# Designing a minibinder for pyrroline-5-carboxylate reductase

Target, pyrroline-5-carboxylate reductase: MKEHPQLTFIGAGNMARAILGGLIANGYPANRLAATAPAEQELKEAADAFGIPTSTDNQTFMADCDALILCVKPQVMQAVCEGLADAVQQRRPLIVSIAAGVSCEQIEAWLGGDLPVVRCMPNTPAQVHLGASGLYANPRVSEAQREIADNLFSAVGIVAWTSKQEDIHTVTALSGSGPAYCFMFMEAMEEAAASLGLNPASARTLAIQTMRGAAELATRSEESPAQLKKRVMSPGGTTEQAIKSFEEQDMKAMVKTAIRKAWGRSYELSGERAPE

Starting binder: RRRRLRVAAVYRVDDGSNEEVPISPALLAFLRRNHAAILAGFAESIESVSRIVPFDGHRYRVRFERED

Co-folded model of the target and the binder:
């Protein structure tokens, strides 16, 4: 197995650059990375930031490619794949896609068939190396290729492998969209504290730090979030009063409904129907 | 239903490498103190989880898999 597989990125947008940055920060050799994109400005930014080879021609880095990382929008994926099919069939690299709503089967078909494909649903905290990526491997992915994908996305956060491709929809609804849910809750906390007289800049800082600290405690604990919640609730205390208010308004049902809407939308984007 | 996970493999990833290394008792103790939530489990539909952790001057990619 090669110590540093050649990783060829098609697309140089925000997520591609987050992954490239994580790899470089972990010491991956820049001469084993390459990126293509239609816009020369994005490529110049990537070359300046990471010292990697770049090209506006998607064919340029195919001959030595061990893993092809497809970081393009779903609506152009078919055209991109069909244009690369001959090179992919000659080289037969691992195919990795971060596109929402495009199945392994579609990618395989457009690339000429019988290919190892990993789907990944990353999330935006990958930009700060605290990402949560859900992955699915089709049956043609070898153990060595699985390790390439695992190492690739571990550079920017935690990696969780799903056993079924359909579970990518659940990952999308949870961790894909989840940063927005967290930002909304921070905003609500900040606004509430400010309405009670706390300086707005202080309210923002404390709300963010509280969320960060709670997440870190949960990461380090064997106890569930439910158990951790109980530890900070004393009978008749301030925390108990607030939690009772959330429970009376059925906060958990609200969250369930919201996540189920995101989940159903993920199916629709794939041209599928969500199960009942 | 959640299944407990165990440390299945450890890889040293300094300087972009990916060298599998023995699971040391010291690293295992560190993981139990700092990453206990992963060891407590994930849903049955998750086959494995991986994370890079800093420990003892190195970076390790740790793979966690279901017990059994």
């Amino acid at each position: 197995m090669k110590e540093h597989p050649q990783l060829t990125f098609i697309g140089a947008g925000n997520m591609a650059r987050a992954i490239l940055g994580g790899l470089i920060a972990n010491g991956y050799p820049a001469n084993r990375l390459a990126a293509t994109a239609p816009a020369e400005q994005e490529l110049k930014e990537a070359a300046d930031a990471f010292g990697i080879p770049t090209s506006t021609d998607n064919q340029t880095f195919m001959a030595d490619c061990d893993a092809l990382i497809l970081c393009v929008k779903p609506q152009v994926m078919q055209a991109v794949c069909e244009g690369l099919a001959d090179a992919v069939q000659q080289r037969r690299p691992l195919i990795v896609s971060i596109a929402a709503g495009v199945s392994c089967e579609q990618i395989e078909a457009w690339l000429g068939g019988d290919l190892p494909v990993v789907r990944c649903m990353p999330n935006t905290p990958a930009q700060v190396h605290l990402g949560a990526s859900g992955l699915y491997a089709n049956p043609r992915v070898s153990e060595a290729q699985r390790e390439i994908a695992d190492n690739l996305f571990s550079a920017v956060g935690i990696v969780a492998w799903t056993s079924k491709q359909e579970d990518i929809h659940t990952v999308t609804a949870l961790s894909g969209s989840g940063p927005a849910y967290c930002f909304m809750f921070m905003e609500a906390m900040e606004e509430a504290a400010a309405s009670l007289g706390l300086n707005p800049a202080s309210a923002r800082t404390l709300a963010i730090q509280t969320m960060r600290g709670a997440a870190e405690l949960a990461t380090r604990s064997e106890e569930s979030p439910a158990q951790l919640k109980k530890r900070v609730m004393s009978p008749g205390g301030t925390t108990e009063q607030a939690i009772k208010s959330f429970e009376e308004q059925d906060m958990k049902a609200m969250v369930k409904t919201a996540i189920r809407k995101a989940w159903g939308r993920s199916y629709e984007l794939s041209g599928e129907r969500a199960p009942e | 239903r959640r299944r407990r996970l165990r440390v299945a493999a450890v890889y040293r990833v300094d300087d972009g490498s990916n060298e599998e290394v023995p699971i040391s008792p010291a690293l295992l103790a560190f993981l139990r103190r700092n990453h206990a939530a992963i060891l407590a489990g994930f849903a049955e539909s998750i086959e494995s989880v991986s994370r890079i952790v800093p420990f003892d001057g190195h970076r390790y990619r740790v793979r966690f898999e279901r017990e059994d």

All structures and outcomes here are computational predictions, untested by experiment.

## Step 1: H35→L and S48→I

Binder H35 grazed target T219 and R220, while binder S48 paired its backbone with target W161. The substituted design was predicted to bind more weakly and was dropped.

I48 kept the pairing and packed against W161, but binder A37 lost its backbone hydrogen bond to target S221. The added bulk may have shifted the fit, though either substitution could be responsible.

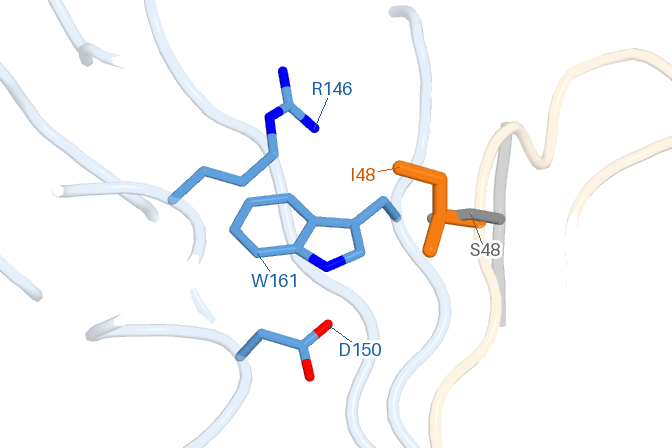
S48→I near target R146, D150 and W161, with the old side chain gray, the new one orange and target residues blue. Only one of the repeated predictions is pictured each time, with dashes for its possible hydrogen bonds; the text counts only contacts that most of the models share.

## Step 2: G16→A and A37→L

The backbone of binder loop residue G16 hydrogen-bonded to target H4 and N26, and that of helical A37 to target T219 and S221. This variant was expected to be a weaker binder, so the parent sequence stayed.

A16 added packing on target G27 and Y28, but L37 lost the S221 bond. Leucine may be too large where two backbones approach so closely.

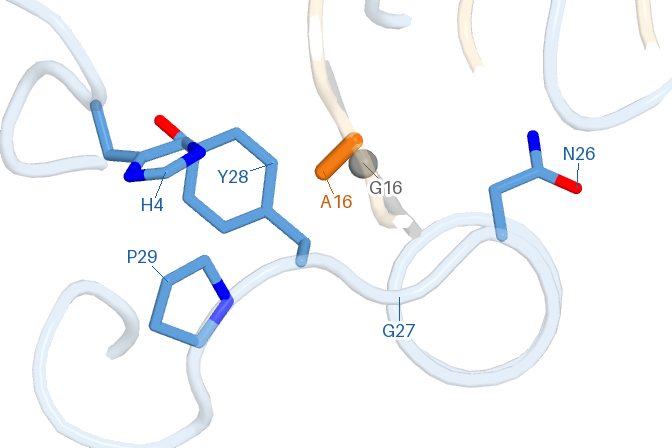
G16→A beside target H4, N26, G27 and Y28.

## Step 3: A37→G and R61→S

Binder A37 rested against target T219. Binder R61, on a strand, formed salt bridges with target E147 and D150. The model made this design far less likely to bind, and it was discarded.

No reliable bound arrangement emerged. Serine cannot replace arginine's charge, and glycine can loosen a helix, but their effects could not be separated.

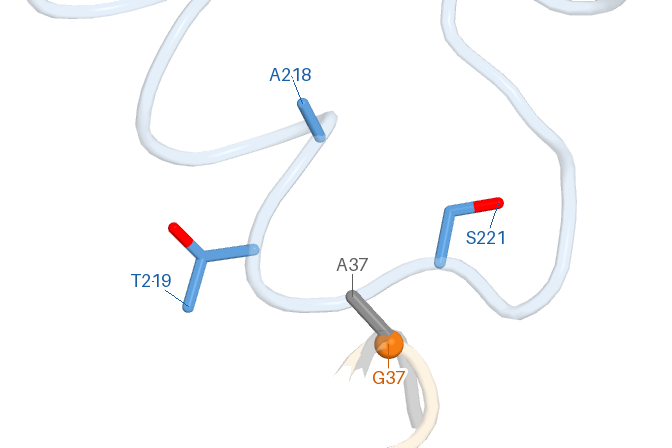
A37→G near target A218, T219 and S221.

## Step 4: N18→G and E47→K

Binder N18 brushed target N151, and binder strand residue E47 formed a salt bridge with target R146. The pair was predicted to diminish binding and was not kept.

G18 made no lasting contact. K47 retained its backbone pairing with target W161 but lost the salt bridge, although binder S48 gained a hydrogen bond to R146. Placing a positive charge beside that arginine was a plausible cost.

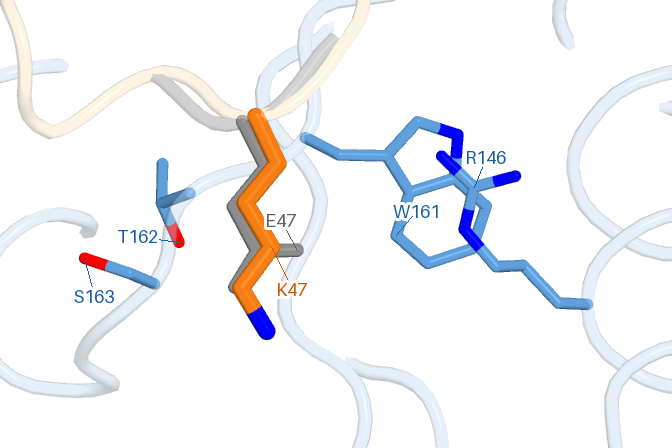
E47→K among target R146, W161, T162 and S163.

## Step 5: Y11→V and R59→K

Binder Y11 and R59 only skimmed target E147 and N26, respectively. Predicted binding was essentially unchanged, and the parent sequence remained.

V11 lost touch with the target. N26 gained a hydrogen bond from K59 and packing from binder V13, but lost its bond to binder G16. These changes may have offset one another.

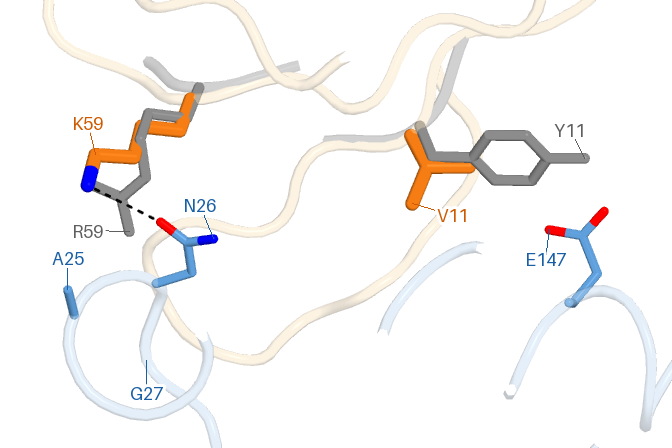
R59→K and Y11→V, with target A25, N26, G27 and E147.

## Step 6: H35→Y and A36→G

Binder H35 lay lightly against target T219 and R220. Binder A36 bonded to the T219 backbone and packed on target S221 and E222. This design was predicted to bind more tightly and became the parent sequence.

Y35 remained peripheral. G36 gave up the packing but bonded to the backbones of both T219 and R220, and binder R4 gained a salt bridge with E222. Removing the methyl group may have let the helix settle closer, though tyrosine could also have contributed.

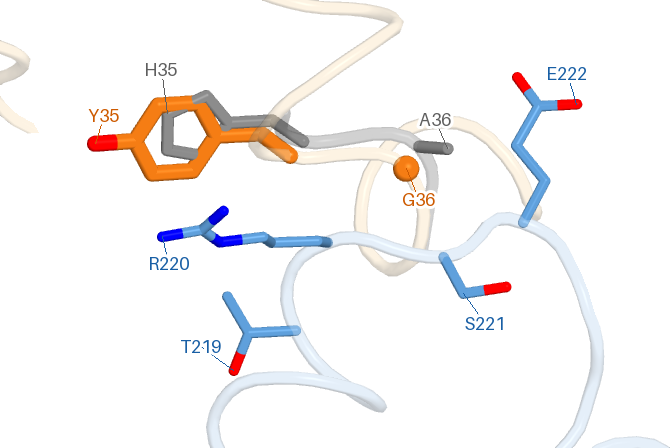
A36→G and H35→Y beside target T219, R220, S221 and E222.

## Step 7: Y35→R and E47→F

Binder Y35 made glancing contact with target T219 and R220, while binder E47 paired its charge with target R146. The result was expected to be a much weaker binder and was set aside.

The model found no convincing complex. Phenylalanine, like lysine earlier, removed the acid facing R146, and R35 may also have been repelled by R220.

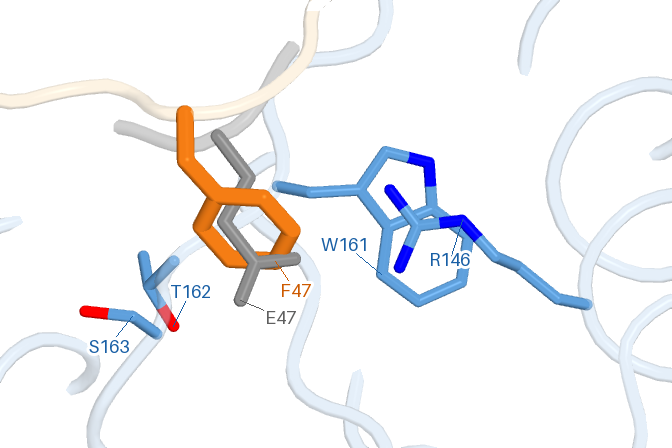
E47→F near target R146, W161, T162 and S163.

## Step 8: D15→N, N18→Y and R61→K

Binder D15 and N18 scarcely reached target N26 and N151, respectively, while binder R61 bridged target E147 and D150. Together, the substitutions were predicted to boost binding, and all were carried forward.

K61 preserved both salt bridges and hydrogen-bonded to N151, against which Y18 now packed. Binder N15 and S17 bonded to target H4, replacing G16 in that role. Fuller coverage of N151 with the charge pairing intact may explain the gain, but no substitution was tested alone.

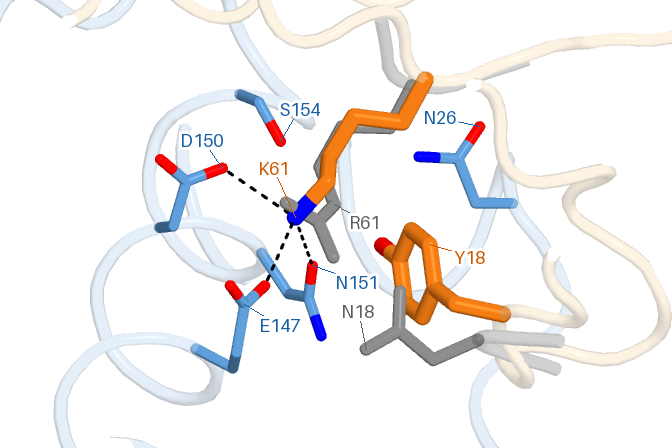
R61→K and N18→Y, with target N26, E147, D150, N151 and S154.

## Step 9: R33→E and R66→P

Binder R33, in a helix, just reached target R220, and binder R66 had no consistent target contact. By the model, this variant was more likely to bind, making it the new parent sequence.

Neither new residue gained contacts. Elsewhere, binder S45 acquired a hydrogen bond to target D167, and binder R59 lost one to target A25. Reversing the charge near R220 may have eased repulsion, but the contacts offered no clear explanation.

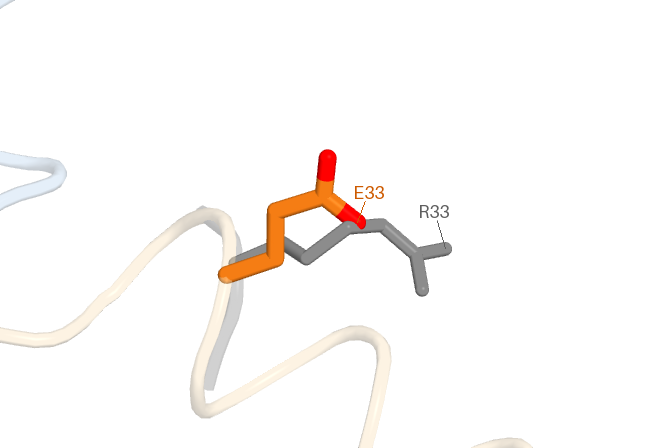
R33→E, with no target residue close enough to be drawn.

## Step 10: L5→M, S17→R and S48→A

Binder L5 had no regular target partner, S17 hydrogen-bonded to target E3 and H4, and S48 paired with the target W161 backbone. Expected binding barely moved, so the parent sequence stood.

M5 stayed out of contact, and R17 traded the hydrogen bonds for packing on H4. A48 kept its backbone bond and packed on W161, suggesting that the serine hydroxyl was dispensable.

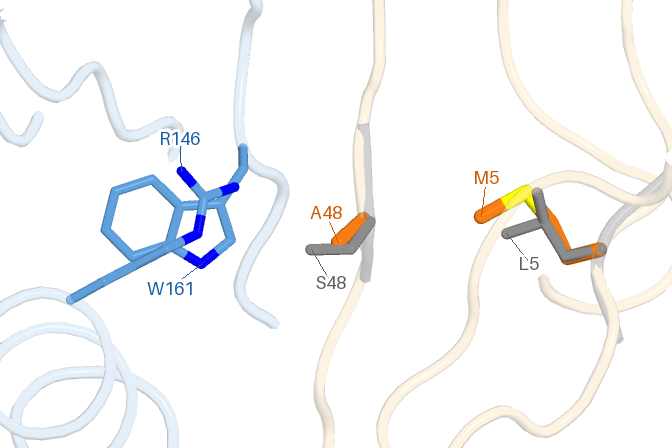
S48→A and L5→M, with target R146 and W161.

## Step 11: Y18→T and A37→V

Binder Y18 packed on target N151, and binder A37 lay against target T219 and bonded to S221. The model predicted weaker binding, and neither substitution was retained.

V37 preserved alanine's contacts, whereas the shorter T18 hardly reached N151. Lost aromatic packing was a likely cost, although valine's poor fit to helices may also have mattered.

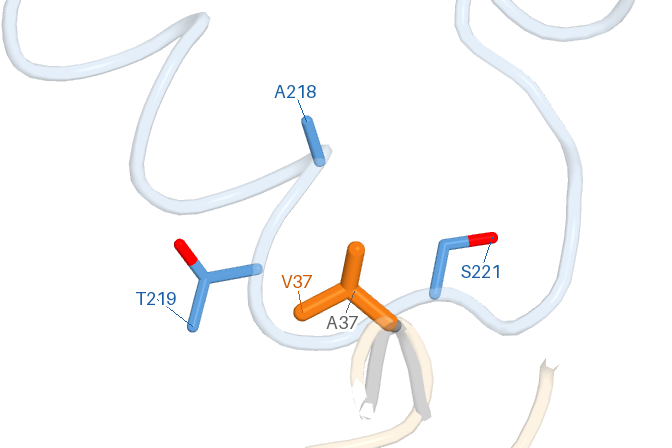
A37→V beside target A218, T219 and S221.

## Step 12: S17→R and S48→A

Binder S17 bonded to target E3 and H4, and binder S48 to target W161. Without the accompanying L5→M, this pair also left predicted binding about level and was not adopted.

A48 again kept the backbone pairing. This time R17 formed a salt bridge with E3, which perhaps only compensated for the lost hydrogen bonds.

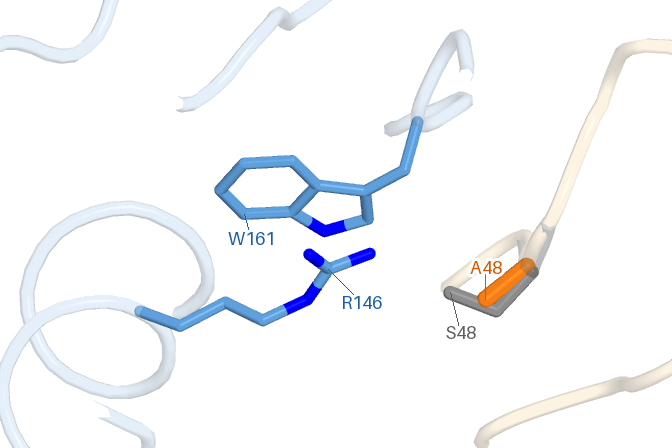
S48→A near target R146 and W161.

## Step 13: Y18→M and I52→V

Binder Y18 and I52 packed against N151 and S154, respectively, on a target helix. The variant was less likely to bind, by the model, and the parent sequence was retained.

Both replacements kept those partners, but binder V13 lost its packing on target N26, and binder N15 and S17 lost their bonds to target H4, while G16 regained one. The smaller side chains may have supported the neighboring loop less well.

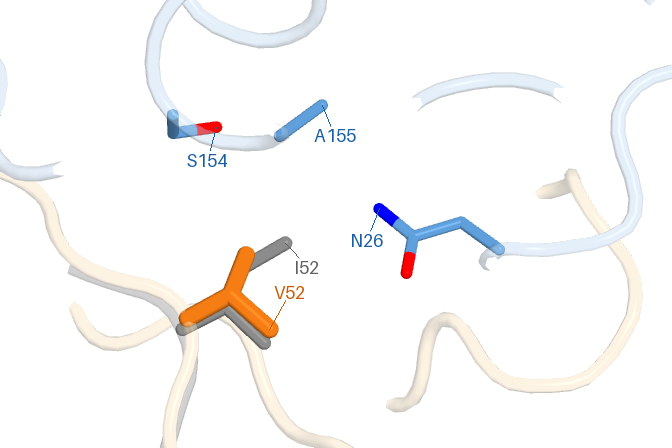
I52→V, with target N26, S154 and A155.

## Step 14: V13→I and S17→R

Binder V13 packed on target N26, and binder S17 bonded to target E3 and H4. The prediction was for similar binding, so the parent sequence was left as it was.

I13 still packed on N26, R17 rested on H4, and binder Y18 gained a hydrogen bond to N26. This edge of the interface appeared to tolerate some extra bulk without benefiting from it.

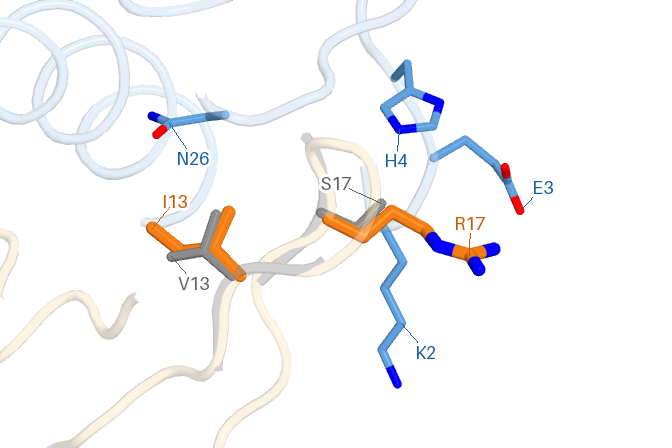
S17→R and V13→I near target K2, E3, H4 and N26.

## What the target wants from a binder

The best design came from step 9 and combined D15→N, N18→Y, R33→E, H35→Y, A36→G, R61→K and R66→P. It was predicted to bind far more tightly than the starting binder, with a confidently modelled interface.

Final binder: RRRRLRVAAVYRVDNGSYEEVPISPALLAFLRENYGAILAGFAESIESVSRIVPFDGHRYKVRFEPED

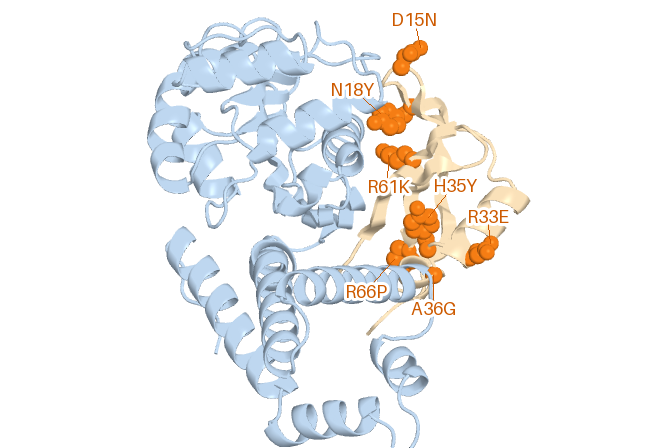
The final complex, with the target pale blue, the binder pale orange and side chains differing from the start shown as orange spheres.

The predictions favored backbone pairing between binder residues 45–50 and target V159, W161 and S163, flanked by complementary charges. On the binder, this meant an acid at 47 for target R146, and basic residues at 61 and 63 for the acidic patch of target E147 and D150.

They also favored small residues, G36 and A37, where the binder helix met target T219–S221, with binder R4 reaching target E222. Binder Y18 and I52 covered target N151 and S154, while binder residues 13–17 met target E3, H4 and N26.

Since substitutions came in groups, the cautions are tentative. Predicted binding fell in designs that removed the acid at 47 or the base at 61, replaced A37, shrank Y18 or I52, or placed isoleucine at 48.